# Substitutions in a minibinder against a flavodoxin-like domain

Target, a flavodoxin-like domain-containing protein: MKALIIYDSKFGNTEKIARAISEAVTPLGEVKILRASQANPSELASIDFLIVGSPTHGGRPTRATKEFLKKIPANALKNVGVTSFDTRFSAKDKGVGIRILLRIFGYAAGRITNSLEGKGGYLAAEPEGFIVEDSEGPPKKGELERAATWAKGILKSKKSA

Starting minibinder, 66 residues: IFFSDRVTPEEAEELRREMHARFEAGMAELRREVLAAGGSEAEFERLRAESEKAFRAMLEELERMQ

In silico complex, binder last:
Amino acid sequence: MKALIIYDSKFGNTEKIARAISEAVTPLGEVKILRASQANPSELASIDFLIVGSPTHGGRPTRATKEFLKKIPANALKNVGVTSFDTRFSAKDKGVGIRILLRIFGYAAGRITNSLEGKGGYLAAEPEGFIVEDSEGPPKKGELERAATWAKGILKSKKSA
Amino acid sequence: IFFSDRVTPEEAEELRREMHARFEAGMAELRREVLAAGGSEAEFERLRAESEKAFRAMLEELERMQ
């Protein structure tokens, strides 16, 4: 089992989540973790799983994340399990206006996963969001552990296939 | 809920422009959905007003990310 974790992070929140994921799945196989700006399409060769993480910018991934996604050749992710995550602030309001905006803008992780599936990947897990306290951190208490649990669940489901 | 990171002034300007365009496109789609379901212009305008309140808060969130 070979997993690639790609992330973008300017202030370390998304990096902390990505590293928690990497550490959690390292006992299960070969794991490589790279920043989106440092990854090239050759890194996609012979992987079983691809996990891509980004901060949320108005419901979208960062520019560096979008550029990495554009570089993925058509069908390059055939037979690759894909999923994604983002970091986000907690929602405080569930009113109809916020629900409409969530439909319009979405979250970065959903957009990333749609792109990965468009490149041939099969959905290995529902995209996930992790809560941060502030733009410069830290992740909310418990989120690193939740990320670790989420990540192990991804790779354990592959074993049953 | 729509942000999790600081942005440069350049990024904020680009995002603000994109957010306004996406919001108006979303409102146009919402109007079509409401009318197609048998709703009225007045029903759409009420939903738009709620959406505008939320969008104003989203723009304020962006401002704080600079």

The binder met the target with an N-terminal loop and two helices. The loop ran along target residues Pro55–Gly59 and Thr87–Phe89, forming backbone hydrogen bonds. The helices faced a largely hydrophobic target helix bearing Val96, Ile98, Ile100, Leu101 and Phe105, with the target's Arg60, Arg63 and Arg103 at the margins.

All structures and binding effects described here came from computation, not experiment. Each mutant was made from, and compared with, the best design at that point, called the parent.

## The margins of the site

The main finding for L47G was that it left the predicted interaction with the target unchanged. Leu47, in binder helix 2, had rested against target Ile100, which glycine only grazed. The binder's loop picked up contacts elsewhere, and this leucine appeared dispensable. The parent was retained.

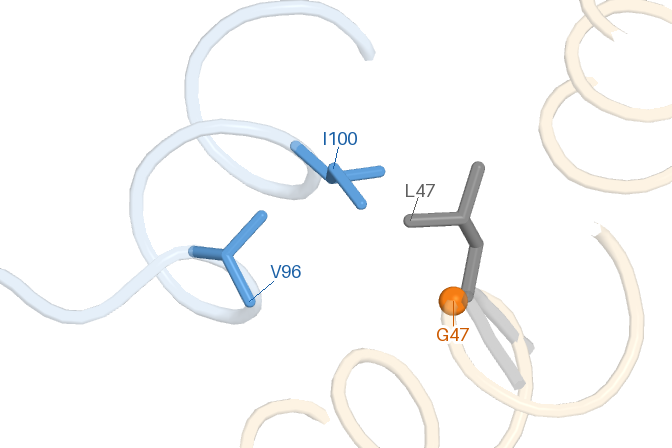
L47G near target Val96 and Ile100, with the old side chain in gray, the new one in orange and target residues in blue. Each close-up shows one of several predicted models, with close polar atoms joined by dashes; the discussion ignores those that don't recur across predictions.

If E14D was made, the binder was expected to bind equally well. Glu14, in binder helix 1, formed a salt bridge with target Arg63, and the shorter aspartate preserved it. Either acid evidently reached the flexible arginine, and the parent stayed in place.

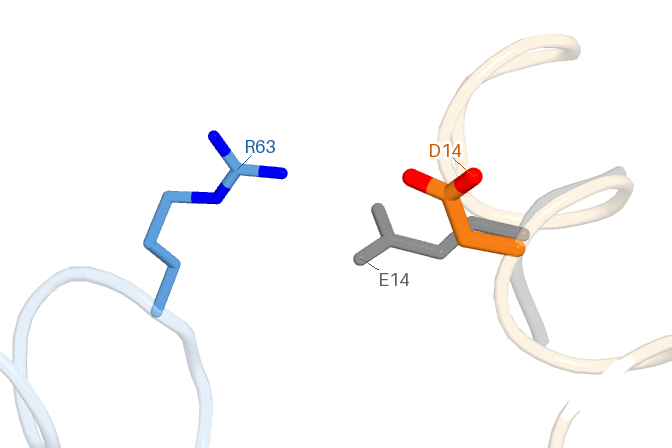
E14D beside target Arg63.

As for E11Q, the mutant was predicted to bind just like the parent and was not adopted. Both glutamate and glutamine at this helix 1 position only brushed target Lys10, and binder Asp5 gained a hydrogen bond to target His57. The negative charge at position 11 seemed unnecessary in this parent.

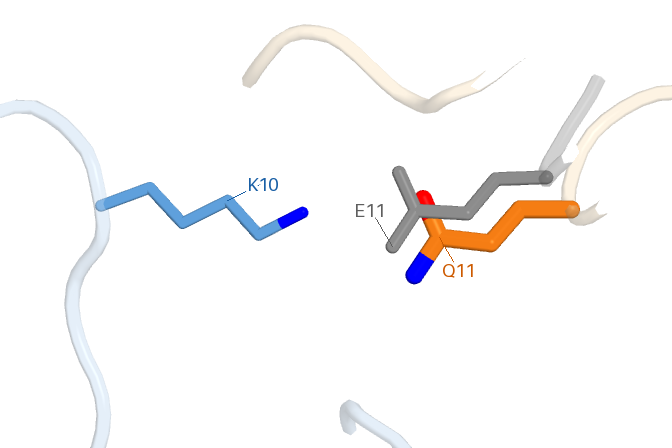
E11Q beside target Lys10.

When F23T+L47M was introduced, computed binding held steady. Binder Phe23, in helix 1, had lain against target Leu101, whereas threonine made only glancing contact with target Ile104 and Phe105. Methionine at binder position 47 kept the contact with target Ile100. The pair was tolerated despite some lost packing, although the separate effects were unresolved, and neither substitution was kept.

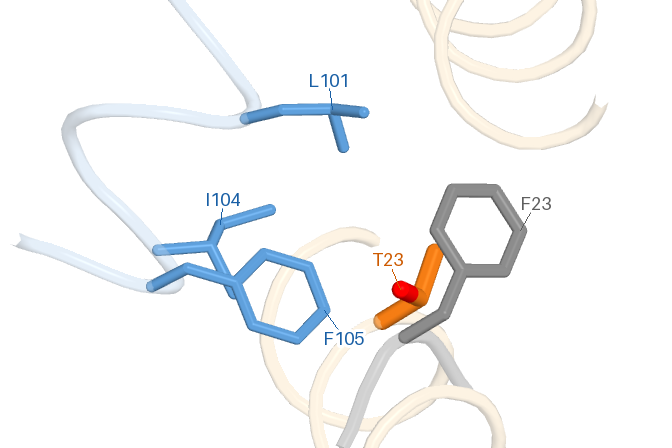
F23T among target Leu101, Ile104 and Phe105.

## Opposite the hydrophobic target helix

A54S amounted to an upgrade in predicted binding, and this mutant became the parent. Ala54, in binder helix 2, sat against target Gly97, Ile98 and Leu101. Serine kept that packing and added a hydrogen bond to the Ile98 backbone. A hydroxyl small enough to fit, with a polar partner in reach, may have accounted for the gain, though the binder's loop also added contacts.

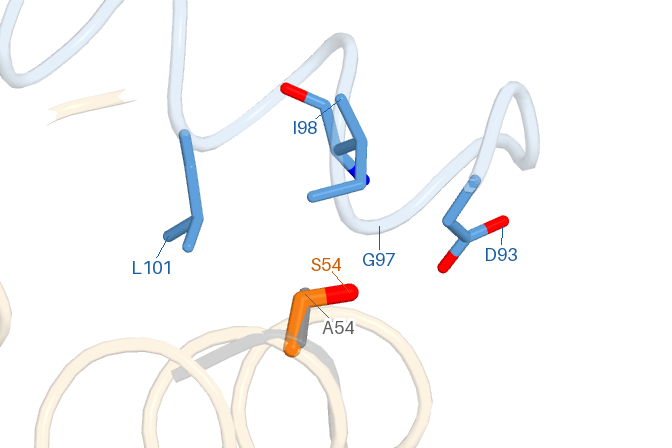
A54S against target Asp93, Gly97, Ile98 and Leu101.

The next mutant, S51D, was predicted to be a far looser binder than the parent and was discarded. Binder Ser51, one turn from position 54, lay at the edge of contact with target Gly97, Ile100 and Leu101. With aspartate, no reliable bound structure emerged, so new contacts could not be examined. A charge facing this nonpolar surface would plausibly be costly to strip of water.

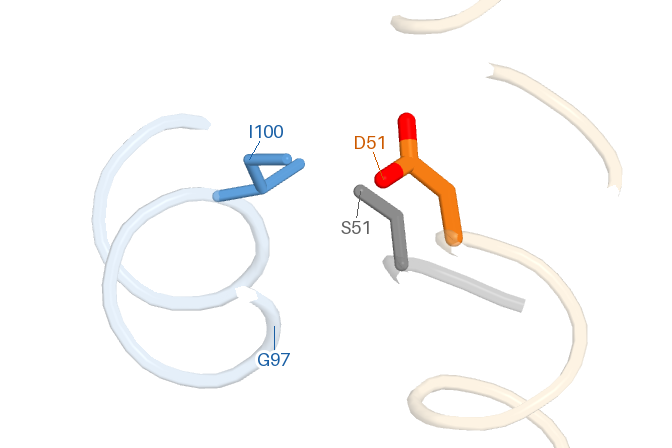
S51D near target Gly97 and Ile100.

The notable point about E29R was that it left the modelled interaction much as it was. Glu29, in binder helix 1, had no consistent target contact, while arginine brought a positive charge near target Arg103. Solvent probably screened the repulsion at this peripheral position. The substitution was not carried forward.

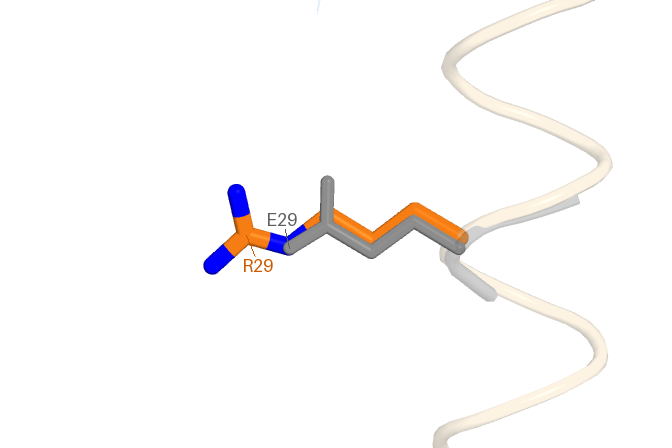
E29R, with no target residue close enough to be drawn.

## The N-terminal loop and flanking helices

If F2T was made, the binder was predicted to bind far worse. Binder Phe2 formed backbone hydrogen bonds with target Gly58 and Gly59 and set its ring against target Leu101, Leu102 and Phe105. Threonine kept none of these, only skimming target Thr56–Gly59, and binder Phe3 lost its backbone bond to target Phe89. The large hydrophobic ring apparently anchored the loop, so the parent was kept.

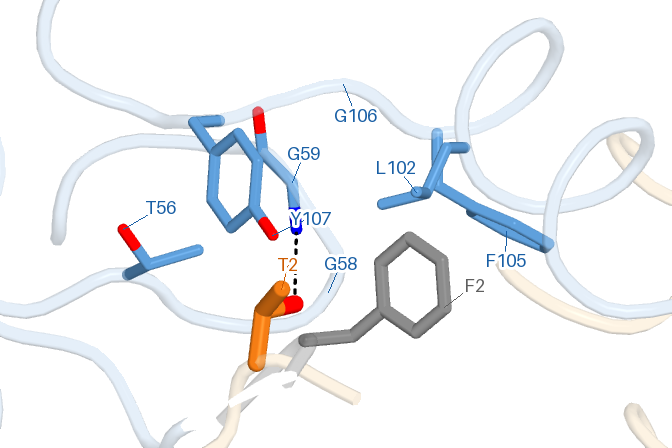
F2T near target Thr56, Gly58, Gly59, Leu102 and Phe105.

Regarding E33V, predicted binding matched that of the parent, which was retained. Glu33, in binder helix 1, formed a salt bridge with target Arg103, and valine made no lasting contact. The bridge seemed to contribute little, as is common for ion pairs exposed to water.

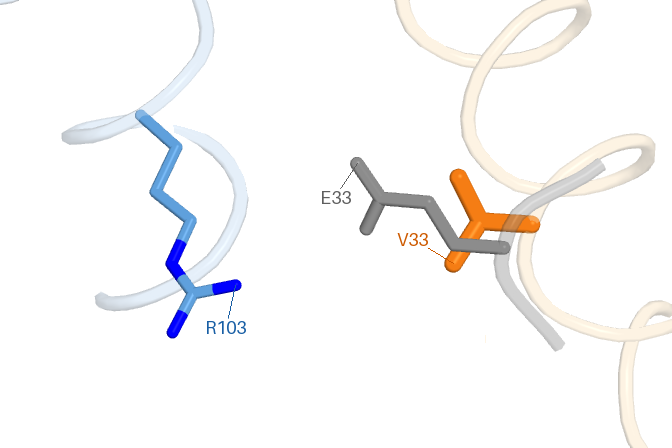
E33V beside target Arg103.

When S4R was introduced, modelled binding declined, and the mutant was dropped. Binder Ser4 had hydrogen-bonded to target Thr56 and Thr87 and nestled against Arg88. Arginine gave up these bonds and reached instead to target Pro55, Phe89, Val132 and Ser135, bonding to the Ser135 backbone. Binder Phe2 also lost its backbone bond to target Gly59, suggesting that the long side chain pushed the loop out of position.

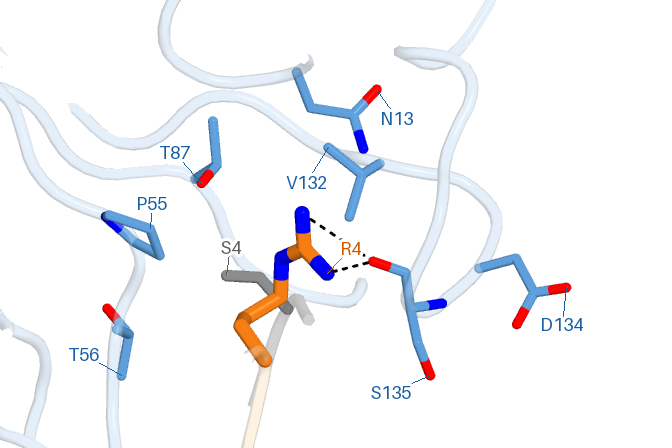
S4R among target Pro55, Thr56, Thr87, Val132 and Ser135.

S54F represented a large downgrade in predicted binding and was rejected. The phenylalanine touched target Asp93, Gly97 and Ile98, but lacked the serine's contact with Leu101 and its hydrogen bond to Ile98. The binder's loop also lost backbone bonds to target Gly59 and Phe89. The helices probably approached too closely here to admit a ring.

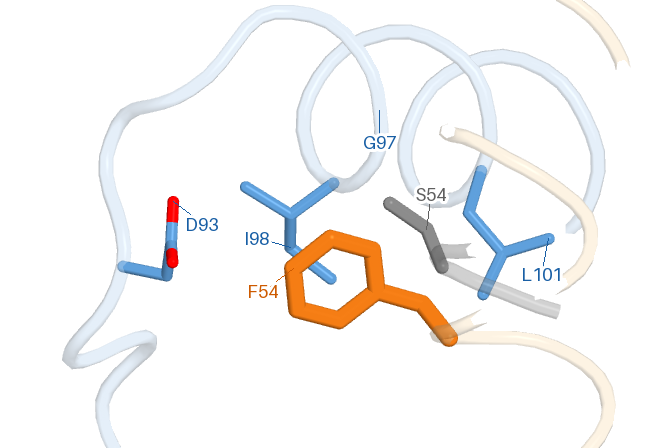
S54F against target Asp93, Gly97, Ile98 and Leu101.

## Binder helix 1

The substitution evaluated next was E11A, and the result was a looser predicted binder than the parent. Binder Glu11 had made only fleeting contact with target Lys10, His57 and Arg63, and alanine made none consistently. Binder Asp5 lost its hydrogen bond to target His57, but so had the neutral E29R mutant, so the contacts explained little. Since glutamine had been tolerated, a long polar side chain may have mattered more than charge. Glu11 was retained.

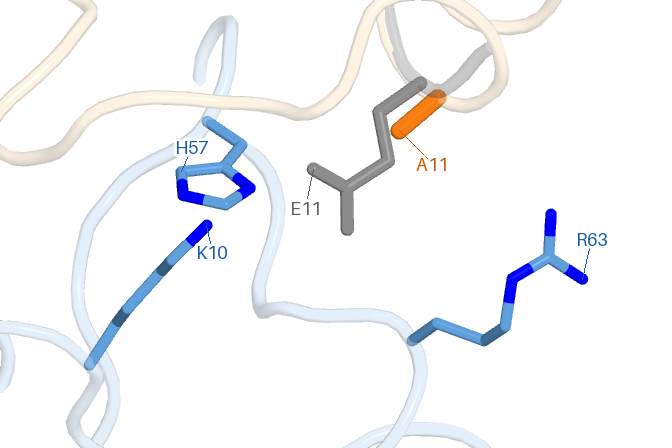
E11A near target Lys10, His57 and Arg63.

The key observation for A21P was that it strengthened the predicted interaction, making this mutant the new parent. Neither alanine nor proline at binder position 21 had steady contact with the target. The loop nevertheless rearranged: binder Ile1 left target Ala91 and Leu102 for Lys94, and binder Asp5 gained a hydrogen bond to the backbone of target Lys10. Proline often bends a helix and may have altered how the binder was presented, but the contacts did not establish a cause.

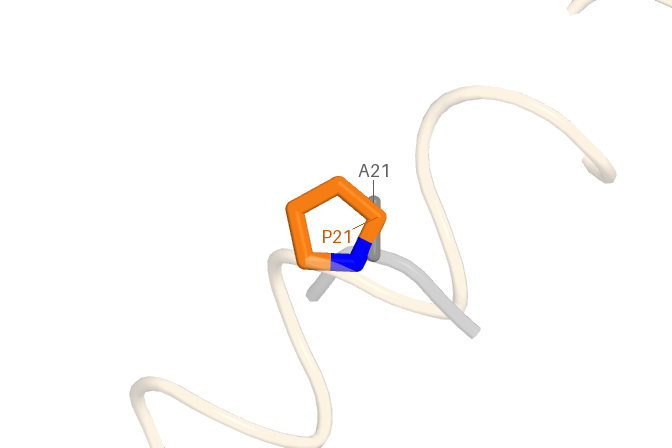
A21P, with no target residue close enough to be drawn.

If E11P was added, the binder was expected to bind far worse. In the new parent, Glu11 lay against target Arg63 and hydrogen-bonded to its backbone. Proline made no steady contact, the binder shifted on the target, and binder Phe2 lost its hold on target Gly58 and Leu101. Like alanine, proline lacked a long polar side chain, and it may also have distorted the helix near the loop. It was not kept.

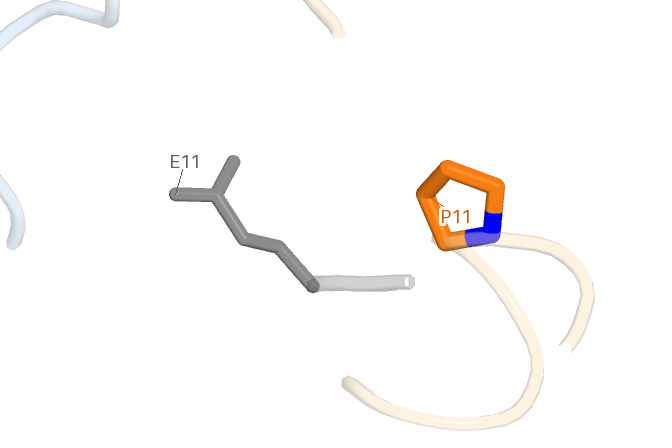
E11P, with the old binder laid onto the new pose and no target residue close enough to be drawn.

## The loop beside target Thr56–Gly58

As for F3H, the mutant was computed to bind far more loosely, and the parent stood. Binder Phe3 had rested on target His57 and Gly58. Histidine exchanged this packing for a hydrogen bond to the Gly58 backbone, while binder Asp5 and Arg6 lost contacts with target Phe11 and Lys10, respectively. A polar bond was apparently poor compensation for the larger, nonpolar ring.

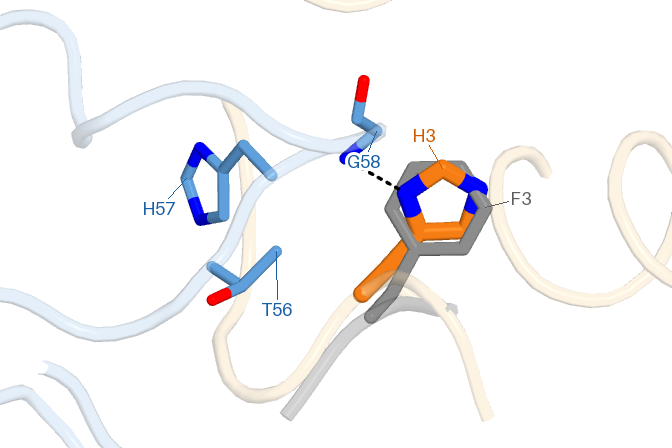
F3H beside target Thr56, His57 and Gly58.

When S4G was introduced, predicted binding held steady, and the parent was retained. Glycine preserved the backbone hydrogen bond with target Thr56 but lost serine's other bonds to Thr56 and Thr87. Binder Phe3 regained a backbone bond to target Phe89, while binder Asp5 lost those to the backbones of target Lys10 and Phe11. Taken with S4R, this suggested that small size mattered more at position 4 than the hydroxyl did.

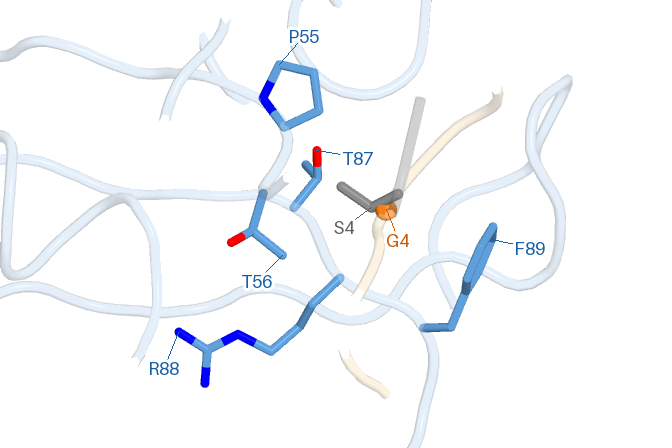
S4G among target Pro55, Thr56, Thr87, Arg88 and Phe89.

F3M came out as a downgrade in modelled binding and was set aside. Methionine kept the contact with target His57, lost that with Gly58, and added packing and a backbone hydrogen bond with target Phe89. Binder Asp5 drew away from target Lys10. The predicted penalty was milder than for histidine, consistent with hydrophobicity helping and a flat phenyl ring fitting best.

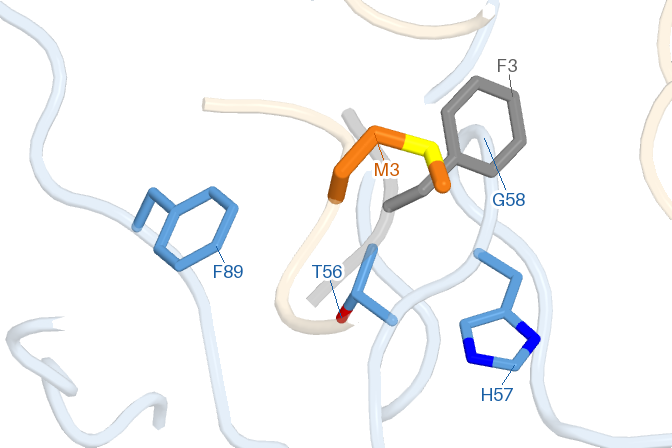
F3M beside target Thr56, His57, Gly58 and Phe89.

## Across both binder helices

The pair evaluated next was R17E+S54A, and the result was a tighter predicted binder that replaced the parent. Position 17, in binder helix 1, had no steady target contact as either residue. Alanine at binder position 54 kept the packing on target Gly97, Ile98 and Leu101 without the hydrogen bond, and binder Phe55 gained contact with Leu101. Glutamate may have suited the nearby positive charge of the target, but neither substitution could be credited alone. The serine hydroxyl was evidently not required in this background.

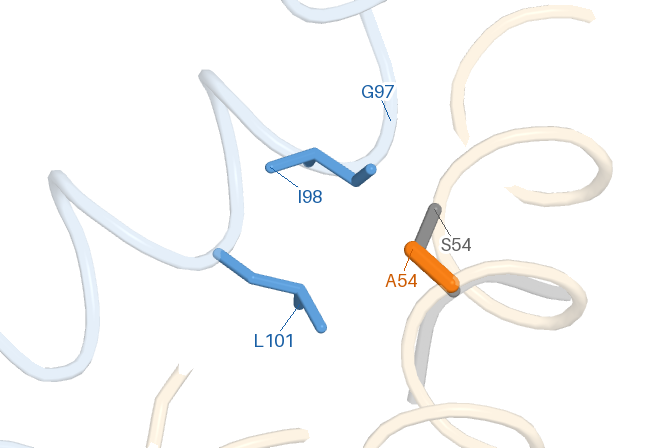
S54A against target Gly97, Ile98 and Leu101.

The central result for R22E+S51T was that it weakened the predicted interaction, so the pair was not adopted. Binder Arg22, although close to the like-charged target Arg60 and Arg111, had hydrogen-bonded to the backbones of target Ile104 and Phe105. Glutamate formed salt bridges with both arginines and still touched Phe105, but lost those hydrogen bonds. Threonine at binder position 51 pressed on target Ile100 and Leu101, while binder Ala54 lost contact with Leu101. The lost bonds, crowding at position 51, or both could have been responsible.

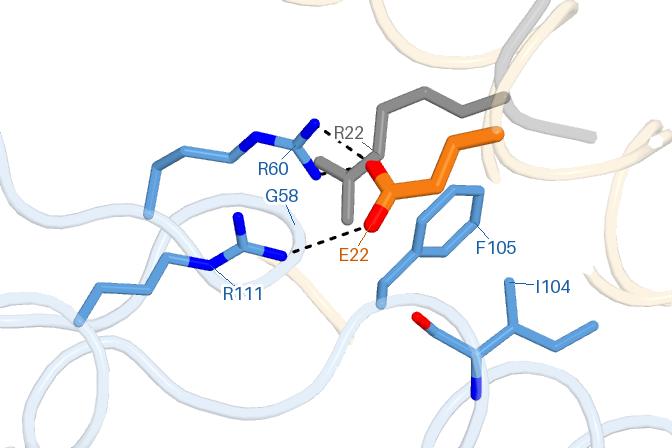
R22E among target Gly58, Arg60, Ile104, Phe105 and Arg111.

## The resulting interface

The best design overall was the R17E+S54A mutant: IFFSDRVTPEEAEELREEMHPRFEAGMAELRREVLAAGGSEAEFERLRAESEKAFRAMLEELERMQ

Because position 54 had returned to alanine, it differed from the start only by R17E+A21P. It was predicted to bind far better than the starting design, with a confidently modelled interface. Neither new residue steadily touched the target, so their influence was presumably indirect. Binder Glu11, Glu14 and Glu18 now engaged target Arg63, Lys66 and Arg60 between them.

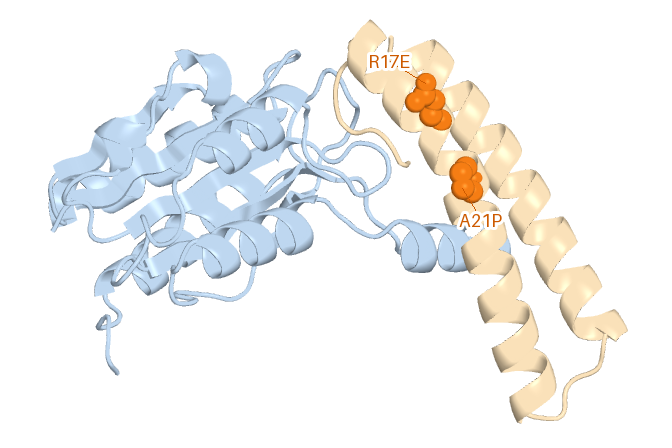
The final complex, with the target in pale blue, the binder in pale orange and side chains that differ from the start as orange spheres.

## What the predictions favored

The predictions favored a binder anchored by its N-terminal loop, with backbone hydrogen bonds to target Thr56 and Gly58. Binder position 2 called for a large hydrophobic side chain reaching target Leu101 and Leu102, and position 3 for phenylalanine against target His57 and Gly58. Position 4 suited a small residue, serine or glycine.

Against the hydrophobic target helix, the models favored alanine or serine at binder position 54 and retention of serine at 51. Binder Phe55 and Met58 covered target Leu101 and Phe105, although neither was varied. In helix 1, the preference was for a long polar residue at 11 and proline at 21. Either acid served at 14, and the best design carried glutamate at 17 and arginine at 22. Binder positions 29, 33 and 47 tolerated the changes tried.

The predictions disfavored bulk at binder positions 4 and 54, aspartate at 51, alanine or proline at 11, and smaller or more polar replacements for the loop phenylalanines. New salt bridges or hydrogen bonds did not by themselves ensure better predicted binding.